A binder at this site faces a mixed surface, where helices, strands and loops set hydrocarbon side chains beside polar and charged ones. The chemical problem is to fit that surface while compensating for any water stripped from its polar groups. The target is a GIY-YIG nuclease family protein from Actinomycetota, possibly a single domain of it, and the binder is a nanobody of 123 residues.

Target sequence: MPYVYLLRCADGSIYCGWTTDVQQRLAAHHKGTASRYTRSRSPIELAAVMPVADRSAALREEARIKRLPRAAKLELISRRRAADLRAPPKSRSGGPEWPSRS

Starting binder: EVQLVESGGGLVQPGRSLTLSCAASGFVFRYSLMGWYRQAPGKQRELVAAIKGDSTKYADSVKGRFTISRDNAKNSIYLQMNSLRPEDTALYYCAKYRGIGTVDDVDPAKYYWGQGTQVTVSS

Structure prediction before any mutation:
């Protein structure tokens, strides 16, 4: 399952990327081998993680988020954190996947 | 903002058990490096246990007696403390690493902290 993620960089900027393995991608950012952008702006923190249906959806969502002004990226982070706190419990098999894997 | 709220501390007799809980908010919990540190009077704050994903790390002094665990649905970590000894007496802090990190990132200066919960082991 692919994910789109946002990182808060040391200079206050918001980096957006996508991956099929969040832990592995974060480890690469931690090592400074994932992106010149985040390497030059360390330390970094994980701000949001959002599952998407497939690779094509990940690419579209990443492109959409990258074009957002910073204020809109921050609002996306805030909205995602609120949704994570209120995520309903999984109650039935066969339903749509819940983005937070609740 | 990062919030860490510890609970479960208290006064117990040697050999007994306690479970500490830490409710977390203000960050992406699932992928965070978190842990428990403790500080006895006159001593430096020291790692007790750390967790990130499926990886854990324990101080040698607590291996086999303490177990760290995580519940992603409740955004909480726990410390099960069995076979408590007087030397386990300390203020226990829930901690969240400021960066990405791994369980080997144990420098106390690089963590966000809760207020702590007191554990006292005495006859």
């Amino acid at each position: 399952m692919p994910y789109v993620y946002l990182l808060r960089c040391a200079d206050g900027s918001i980096y957006c990327g996508w991956t099929t393995d969040v832990q592995q991608r974060l480890a690469a950012h931690h090592k400074g081998t994932a992106s010149r952008y985040t390497r030059s702006r360390s330390p970094i923190e994980l701000a949001a993680v959002m599952p998407v249906a497939d690779r094509s959806a990940a690419l579209r969502e990443e492109a959409r988020i990258k074009r957002l002004p910073r204020a809109a990226k921050l609002e996306l982070i805030s909205r995602r954190r609120a949704a994570d706190l209120r995520a309903p419990p999984k109650s039935r098999s066969g339903g749509p996947e819940w983005p937070s894997r609740s | 903002e990062v919030q860490l709220v510890e609970s479960g501390g208290g006064l117990v007799q040697p050999g007994r058990s306690l479970t500490l809980s830490c409710a977390a908010s203000g960050f992406v919990f699932r992928y965070s490096l978190m842990g428990w540190y403790r500080q006895a009077p006159g001593k430096q704050r020291e790692l007790v246990a750390a967790i990130k994903g499926d990886s854990t790390k324990y101080a040698d002094s607590v291996k086999g007696r303490f177990t760290i665990s995580r519940d992603n649905a409740k955004n909480s970590i726990y410390l099960q403390m069995n076979s408590l000894r007087p030397e386990d007496t300390a203020l226990y802090y829930c901690a969240k690493y400021r960066g990405i990190g791994t369980v080997d990132d144990v420098d106390p200066a690089k963590y966000y902290w809760g207020q702590g919960t007191q554990v006292t082991v005495s006859s």

Every structure and binding outcome here comes from computation rather than experiment. Residues are numbered sequentially along each chain, not by an antibody scheme. Each design adds mutations to the running best, initially the starting binder, and is compared with it.

## Design 1: Y112K

Problem: Is the Y112K variant predicted to bind more tightly or more loosely than the running best?

Solution: Neither; it is predicted to bind about as well, and the mutation is not kept. In the binder's CDR3 loop, Y112 hydrogen bonds to target E45. Lysine could in principle pair with that carboxylate, but it makes no lasting contact, and the binder shifts position. The hydrogen bond appears dispensable.

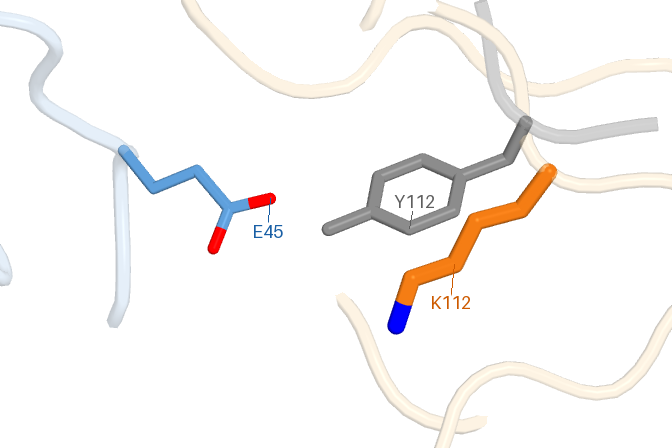
Y112K near target E45, with the old side chain in gray, the new one in orange and the target in blue. These views use one predicted model apiece and draw its polar contacts as dashes; the text counts only contacts that most of the models share.

## Design 2: I100W

Problem: Is predicted binding increased, decreased or unchanged by I100W?

Solution: Greatly decreased, so isoleucine stays. I100 in CDR3 rests against target L26, H30 and I44, whereas the tryptophan variant cannot be placed reliably on the target. Both side chains are hydrophobic, which suggests that the broad, rigid indole has the wrong size or shape for this spot.

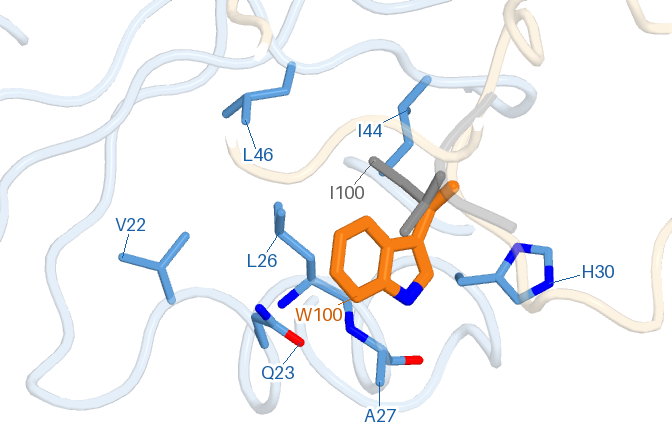
I100W laid onto the earlier pose, with target residues including L26, H30 and I44.

## Design 3: V28F+Y31F

Problem: Would V28F+Y31F strengthen the binder's modelled grip?

Solution: No, the modelled grip is much weaker, and both mutations are dropped. In CDR1, V28 lies against target strand residues L46, A47 and A48, while Y31 covers target V22, Q23, L26, L46 and V49. The variant has no dependable binding position. Extra bulk at 28, the missing hydroxyl at 31, or both could be responsible.

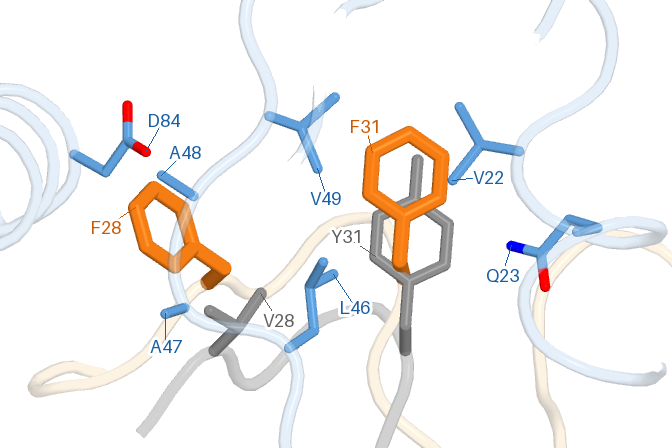
V28F+Y31F with target residues including V22, Q23 and L46 through V49.

## Design 4: V106I

Problem: Weaker or stronger in prediction: the binder with V106I?

Solution: Neither; predicted binding is about the same, and valine stays. This CDR3 position has no persistent contact with the target as valine or as isoleucine, so the added carbon presumably has nothing to press against.

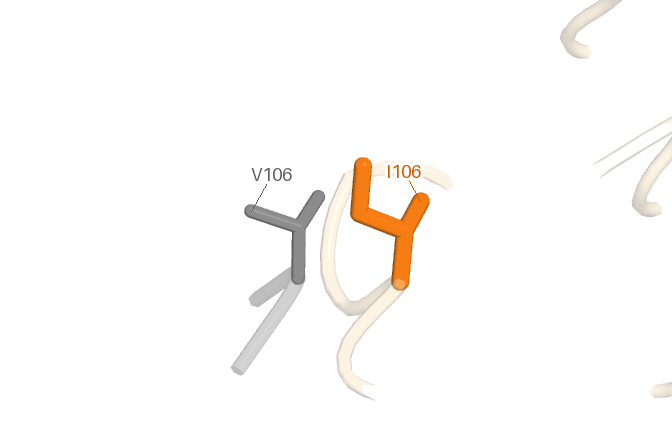
V106I, with no target residue close enough to be drawn.

## Design 5: F27Q+V28F

Problem: Which predicted bin fits F27Q+V28F: stronger binder, weaker binder or no change?

Solution: A much weaker predicted binder, so neither mutation is kept. In CDR1, F27 only grazes target R81, and V28 sits on the target strand. No reliable complex emerges afterward. V28F is shared with Design 3, which casts suspicion on a ring at 28, but the polar glutamine could also explain the loss.

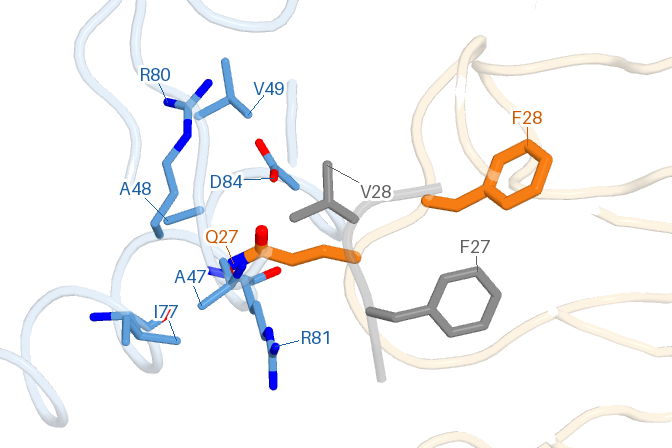
F27Q+V28F laid onto the earlier pose, with target residues including A47, A48, V49 and R81.

## Design 6: F27L

Problem: Should we expect the F27L variant to bind more tightly or more loosely than the running best?

Solution: Far more loosely, by prediction, so F27 stays. Leucine preserves hydrophobic character, yet the variant finds no convincing position. The faint contact of F27 with target R81 does not explain so large a loss. Its ring may instead support the shape of CDR1, which would also fit Design 5.

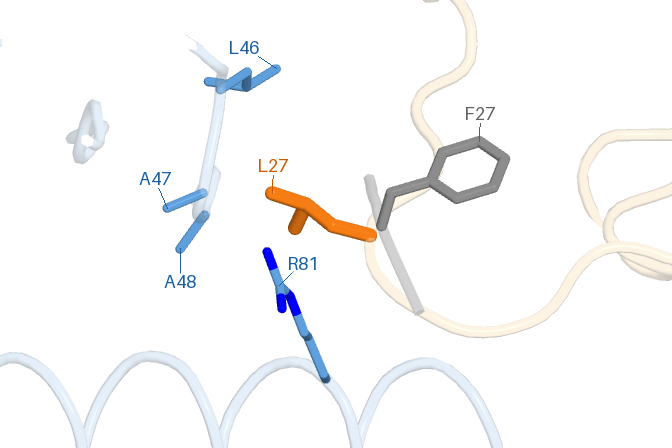
F27L laid onto the earlier pose, with target L46, A47, A48 and R81.

## Design 7: G26L

Problem: How would you classify computed binding after G26L: increased, decreased or unchanged?

Solution: Computed binding is sharply decreased, and glycine stays. The backbone of G26 in CDR1 hydrogen bonds to target R81; with leucine, the binder's placement becomes uncertain. Leucine has the same backbone groups, so the likelier difficulty is crowding, or a bend that glycine adopts more easily.

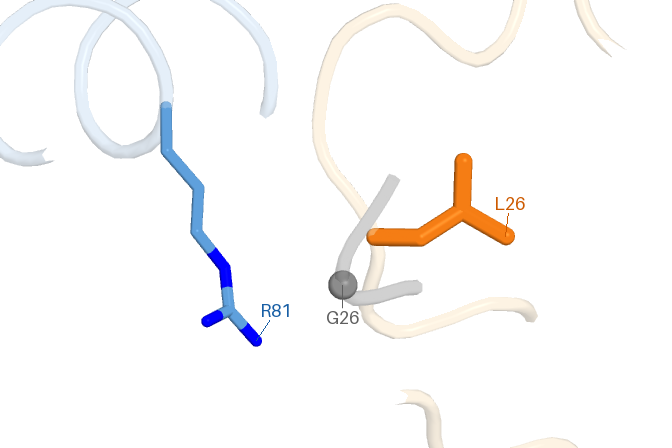
G26L with target R81.

## Design 8: V28A+I100R

Problem: Would V28A+I100R strengthen the predicted hold on the target?

Solution: No, it greatly weakens the predicted hold, and the pair is discarded. Alanine trims the side chain that meets target L46, A47 and A48, while arginine brings length and charge to the one that meets target L26, H30 and I44. No trustworthy pose remains. Either mutation could spoil the packing, and this design cannot separate them.

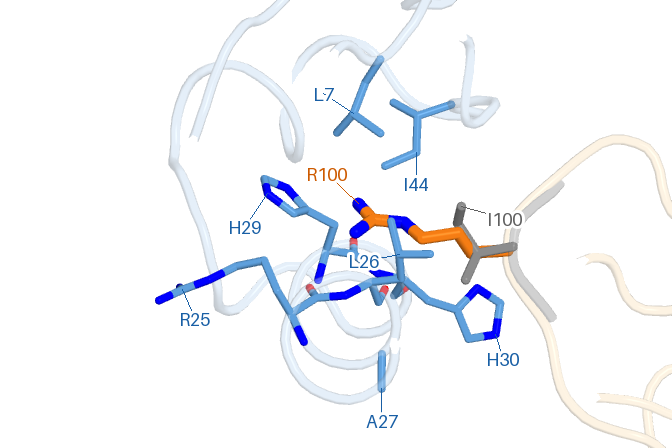
I100R laid onto the earlier pose, with target residues including L7, L26, H30 and I44.

## Design 9: V28I+G99Y

Problem: Weaker or stronger, as modelled: the binder with V28I+G99Y?

Solution: Much stronger as modelled, and this becomes the running best. In CDR1, I28 meets target L46, A48 and V49, where valine meets L46, A47 and A48. In CDR3, G99 hardly reaches target I44, but Y99 lies across target P43, I44 and E45.

The binder also shifts. Its I100 gains contact with target E45, while the hydrogen bonds from binder G26 to target R81 and from binder Y112 to target E45 disappear. Broader packing plausibly outweighs those losses, although neither mutation can be credited alone.

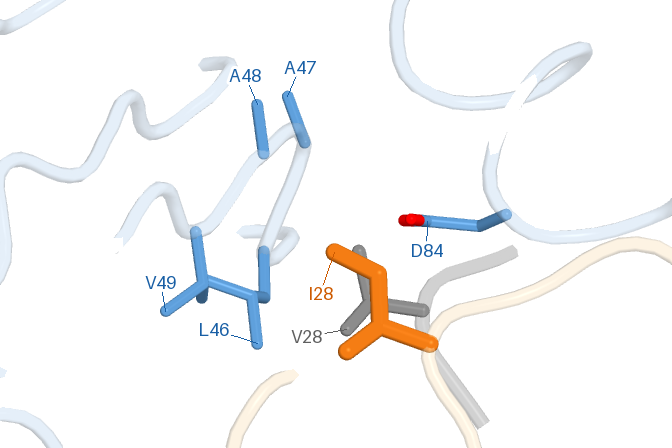
V28I with target L46, A47, A48, V49 and D84.

## Design 10: Y31M+I100N

Problem: Where does the prediction put Y31M+I100N: stronger binder, weaker binder or no change?

Solution: A far weaker predicted binder, so both mutations are dropped. In the running best, Y31 bridges the target's helix and strand. Binder I100 contacts target L26, H30, I44 and E45, and its backbone hydrogen bonds to H30 and to the backbone of I44. The variant has no clear docking position. Losing the ring at 31 or putting a polar amide at 100 could each undermine hydrophobic packing.

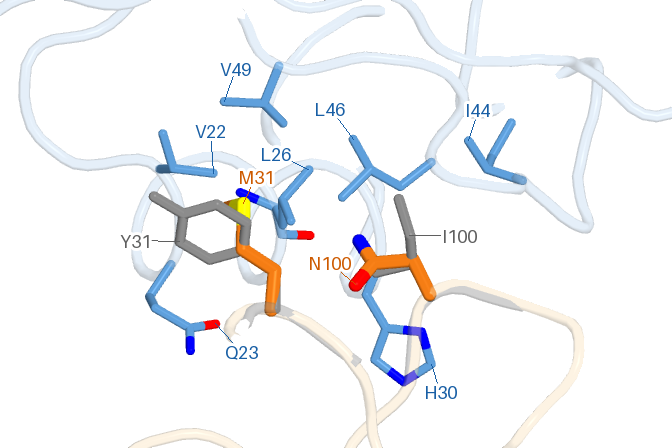
Y31M+I100N laid onto the earlier pose, with target residues including V22, L26, H30, I44 and L46.

## Design 11: K52H

Problem: Does the K52H variant bind more tightly or more loosely than the running best in the computation?

Solution: Neither; its computed binding is similar, and the mutation is not kept. Lysine and histidine at this CDR2 position both merely brush target Q23. The pose moves, but exchanging one polar side chain for another at this margin seems to offer little.

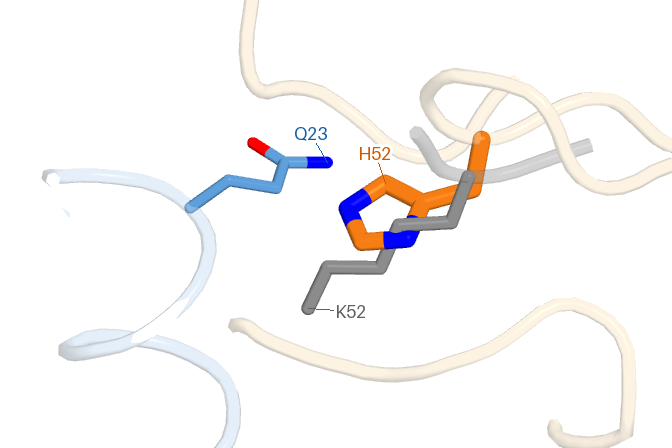
K52H with target Q23.

## Design 12: I100R

Problem: With I100R alone, is predicted binding increased, decreased or unchanged?

Solution: Greatly decreased, so I100 remains. Its packing around target L26, H30 and I44 and its backbone hydrogen bonds give way to an uncertain placement. Unlike Design 8, this isolates the arginine, whose charge is probably costly to bury here. Together with I100W, it suggests a need for a moderately sized nonpolar side chain.

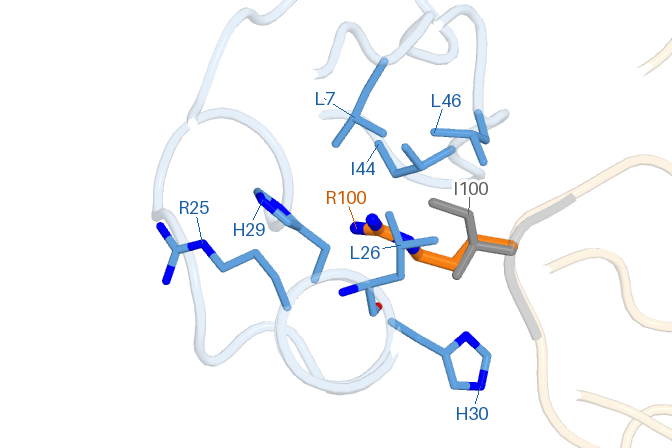
I100R laid onto the earlier pose, with target residues including L26, H30, I44 and L46.

## Design 13: Y99P

Problem: Would Y99P be expected to strengthen the binder's grip?

Solution: No, the expected grip is far weaker, and tyrosine stays. Y99 spreads over target P43, I44 and E45, but the proline variant cannot be docked with confidence. Proline removes the aromatic surface and restricts the backbone, which may also disturb the hydrogen bonds of neighboring binder residue I100.

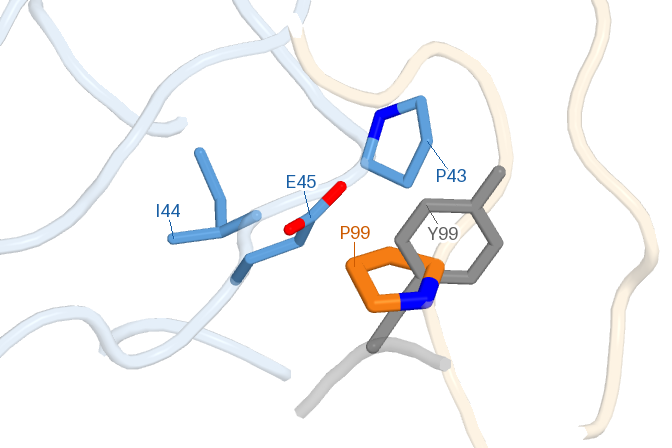
Y99P laid onto the earlier pose, with target P43, I44 and E45.

## Design 14: I28D+T102L

Problem: Weaker or stronger in prediction: the binder with I28D+T102L?

Solution: Much weaker in prediction, and neither mutation is kept. Binder I28 presses on target L46, A48 and V49, while T102 in CDR3 only skims target H30. The variant lacks a reliable pose. A carboxylate facing that nonpolar strand is a plausible cause, though a contribution from leucine at 102 cannot be excluded.

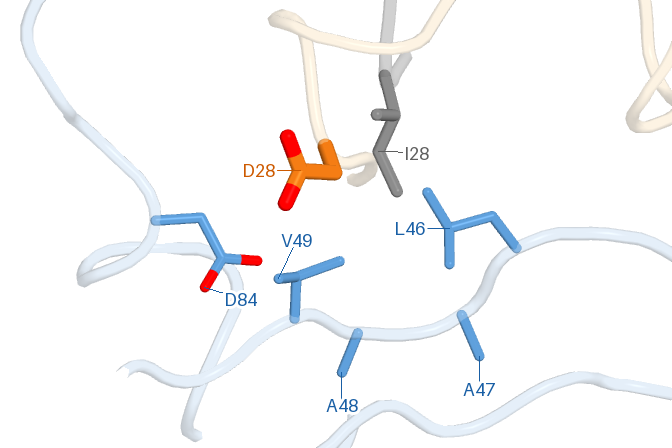
I28D with target L46, A47, A48, V49 and D84.

## Design 15: K52L

Problem: Which predicted bin fits K52L: stronger binder, weaker binder or no change?

Solution: A stronger predicted binder, so K52L joins V28I+G99Y in the running best. Leucine, like lysine, makes only glancing contact with target Q23, so the contacts do not explain the gain. Since histidine gives no benefit, a nonpolar side chain may suit the local surroundings or cost less to shield from water.

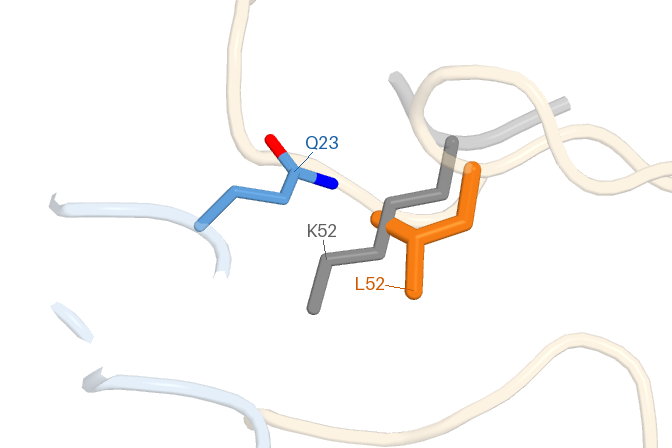
K52L with target Q23.

## Design 16: L52H+T102H

Problem: Is the L52H+T102H variant modelled to bind more tightly or more loosely than the running best?

Solution: More loosely as modelled, so the pair is dropped. Binder H52 forms a hydrogen bond to target Q23, which leucine scarcely reaches, and H102 only grazes target H30, as threonine does. Elsewhere, binder R98 loses its packing against target E45. That loss or the removal of leucine may outweigh the new bond, but the effects of the mutations are not separated.

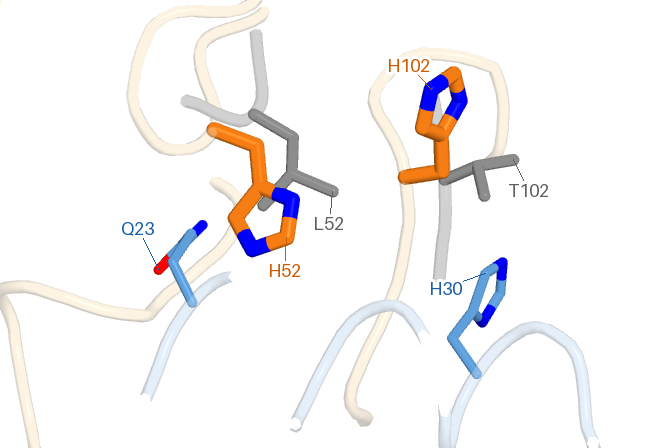
L52H+T102H with target Q23 and H30.

## Design 17: R98V

Problem: Does R98V leave computed binding increased, decreased or unchanged?

Solution: Computed binding is decreased, so arginine stays. R98 in CDR3 both lies against target E45 and forms a salt bridge with it. Valine keeps the packing but cannot pair with the carboxylate, and the binder shifts. The charge pairing therefore appears to add something that hydrocarbon contact does not replace.

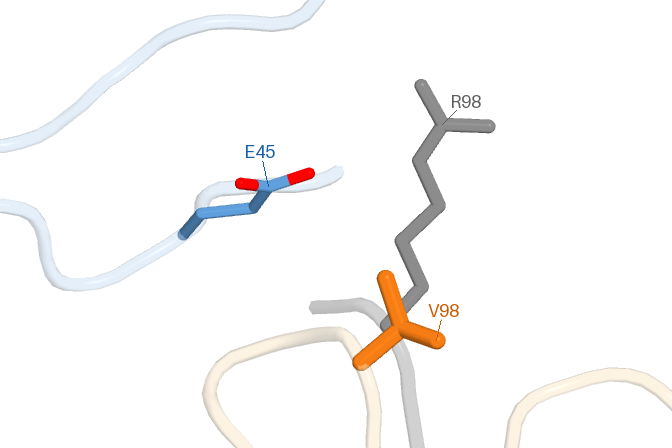
R98V with target E45.

## What this target wants

The overall best is Design 15, which carries V28I+K52L+G99Y. It is predicted to bind far better than the starting binder, with a confidently modelled interface.

Final binder: EVQLVESGGGLVQPGRSLTLSCAASGFIFRYSLMGWYRQAPGKQRELVAAILGDSTKYADSVKGRFTISRDNAKNSIYLQMNSLRPEDTALYYCAKYRYIGTVDDVDPAKYYWGQGTQVTVSS

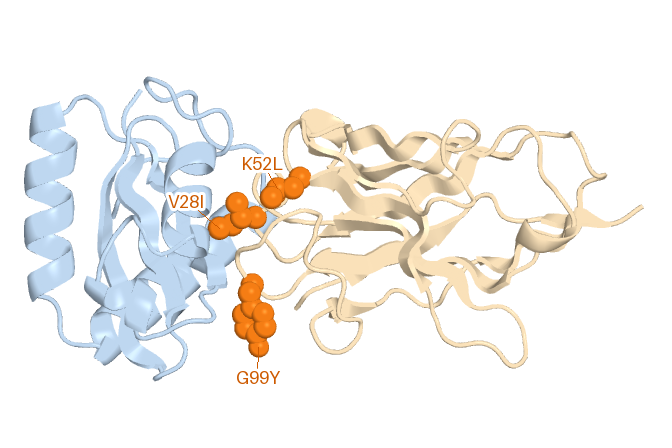
The whole final complex, with the target in pale blue, the binder in pale orange and the side chains of V28I+K52L+G99Y as orange spheres.

The predictions favor a hydrophobic center built from CDR1 and CDR3. In CDR1, that means a branched aliphatic I28 on target L46, A48 and V49, and an aromatic Y31 on target V22, L26, L46 and V49. In CDR3, the ring of Y99 covers target P43, I44 and E45. Beside it, the compact, nonpolar I100 fits against target L7, L26, H30 and I44, with its backbone hydrogen bonded to H30 and I44.

Positive side chains complement this center: binder R98 pairs with target E45, and binder R30 with target E97, although no mutation tests R30. The predictions also favor leucine at binder position 52, glycine at 26 and phenylalanine at 27, despite their limited direct contact.

They disfavor a bulky ring or positive charge at 100, proline at 99 and loss of the salt bridge at 98. Phenylalanine, alanine or aspartate at 28, replacements for Y31 and asparagine at 100 also look risky, though that evidence comes only from paired mutations.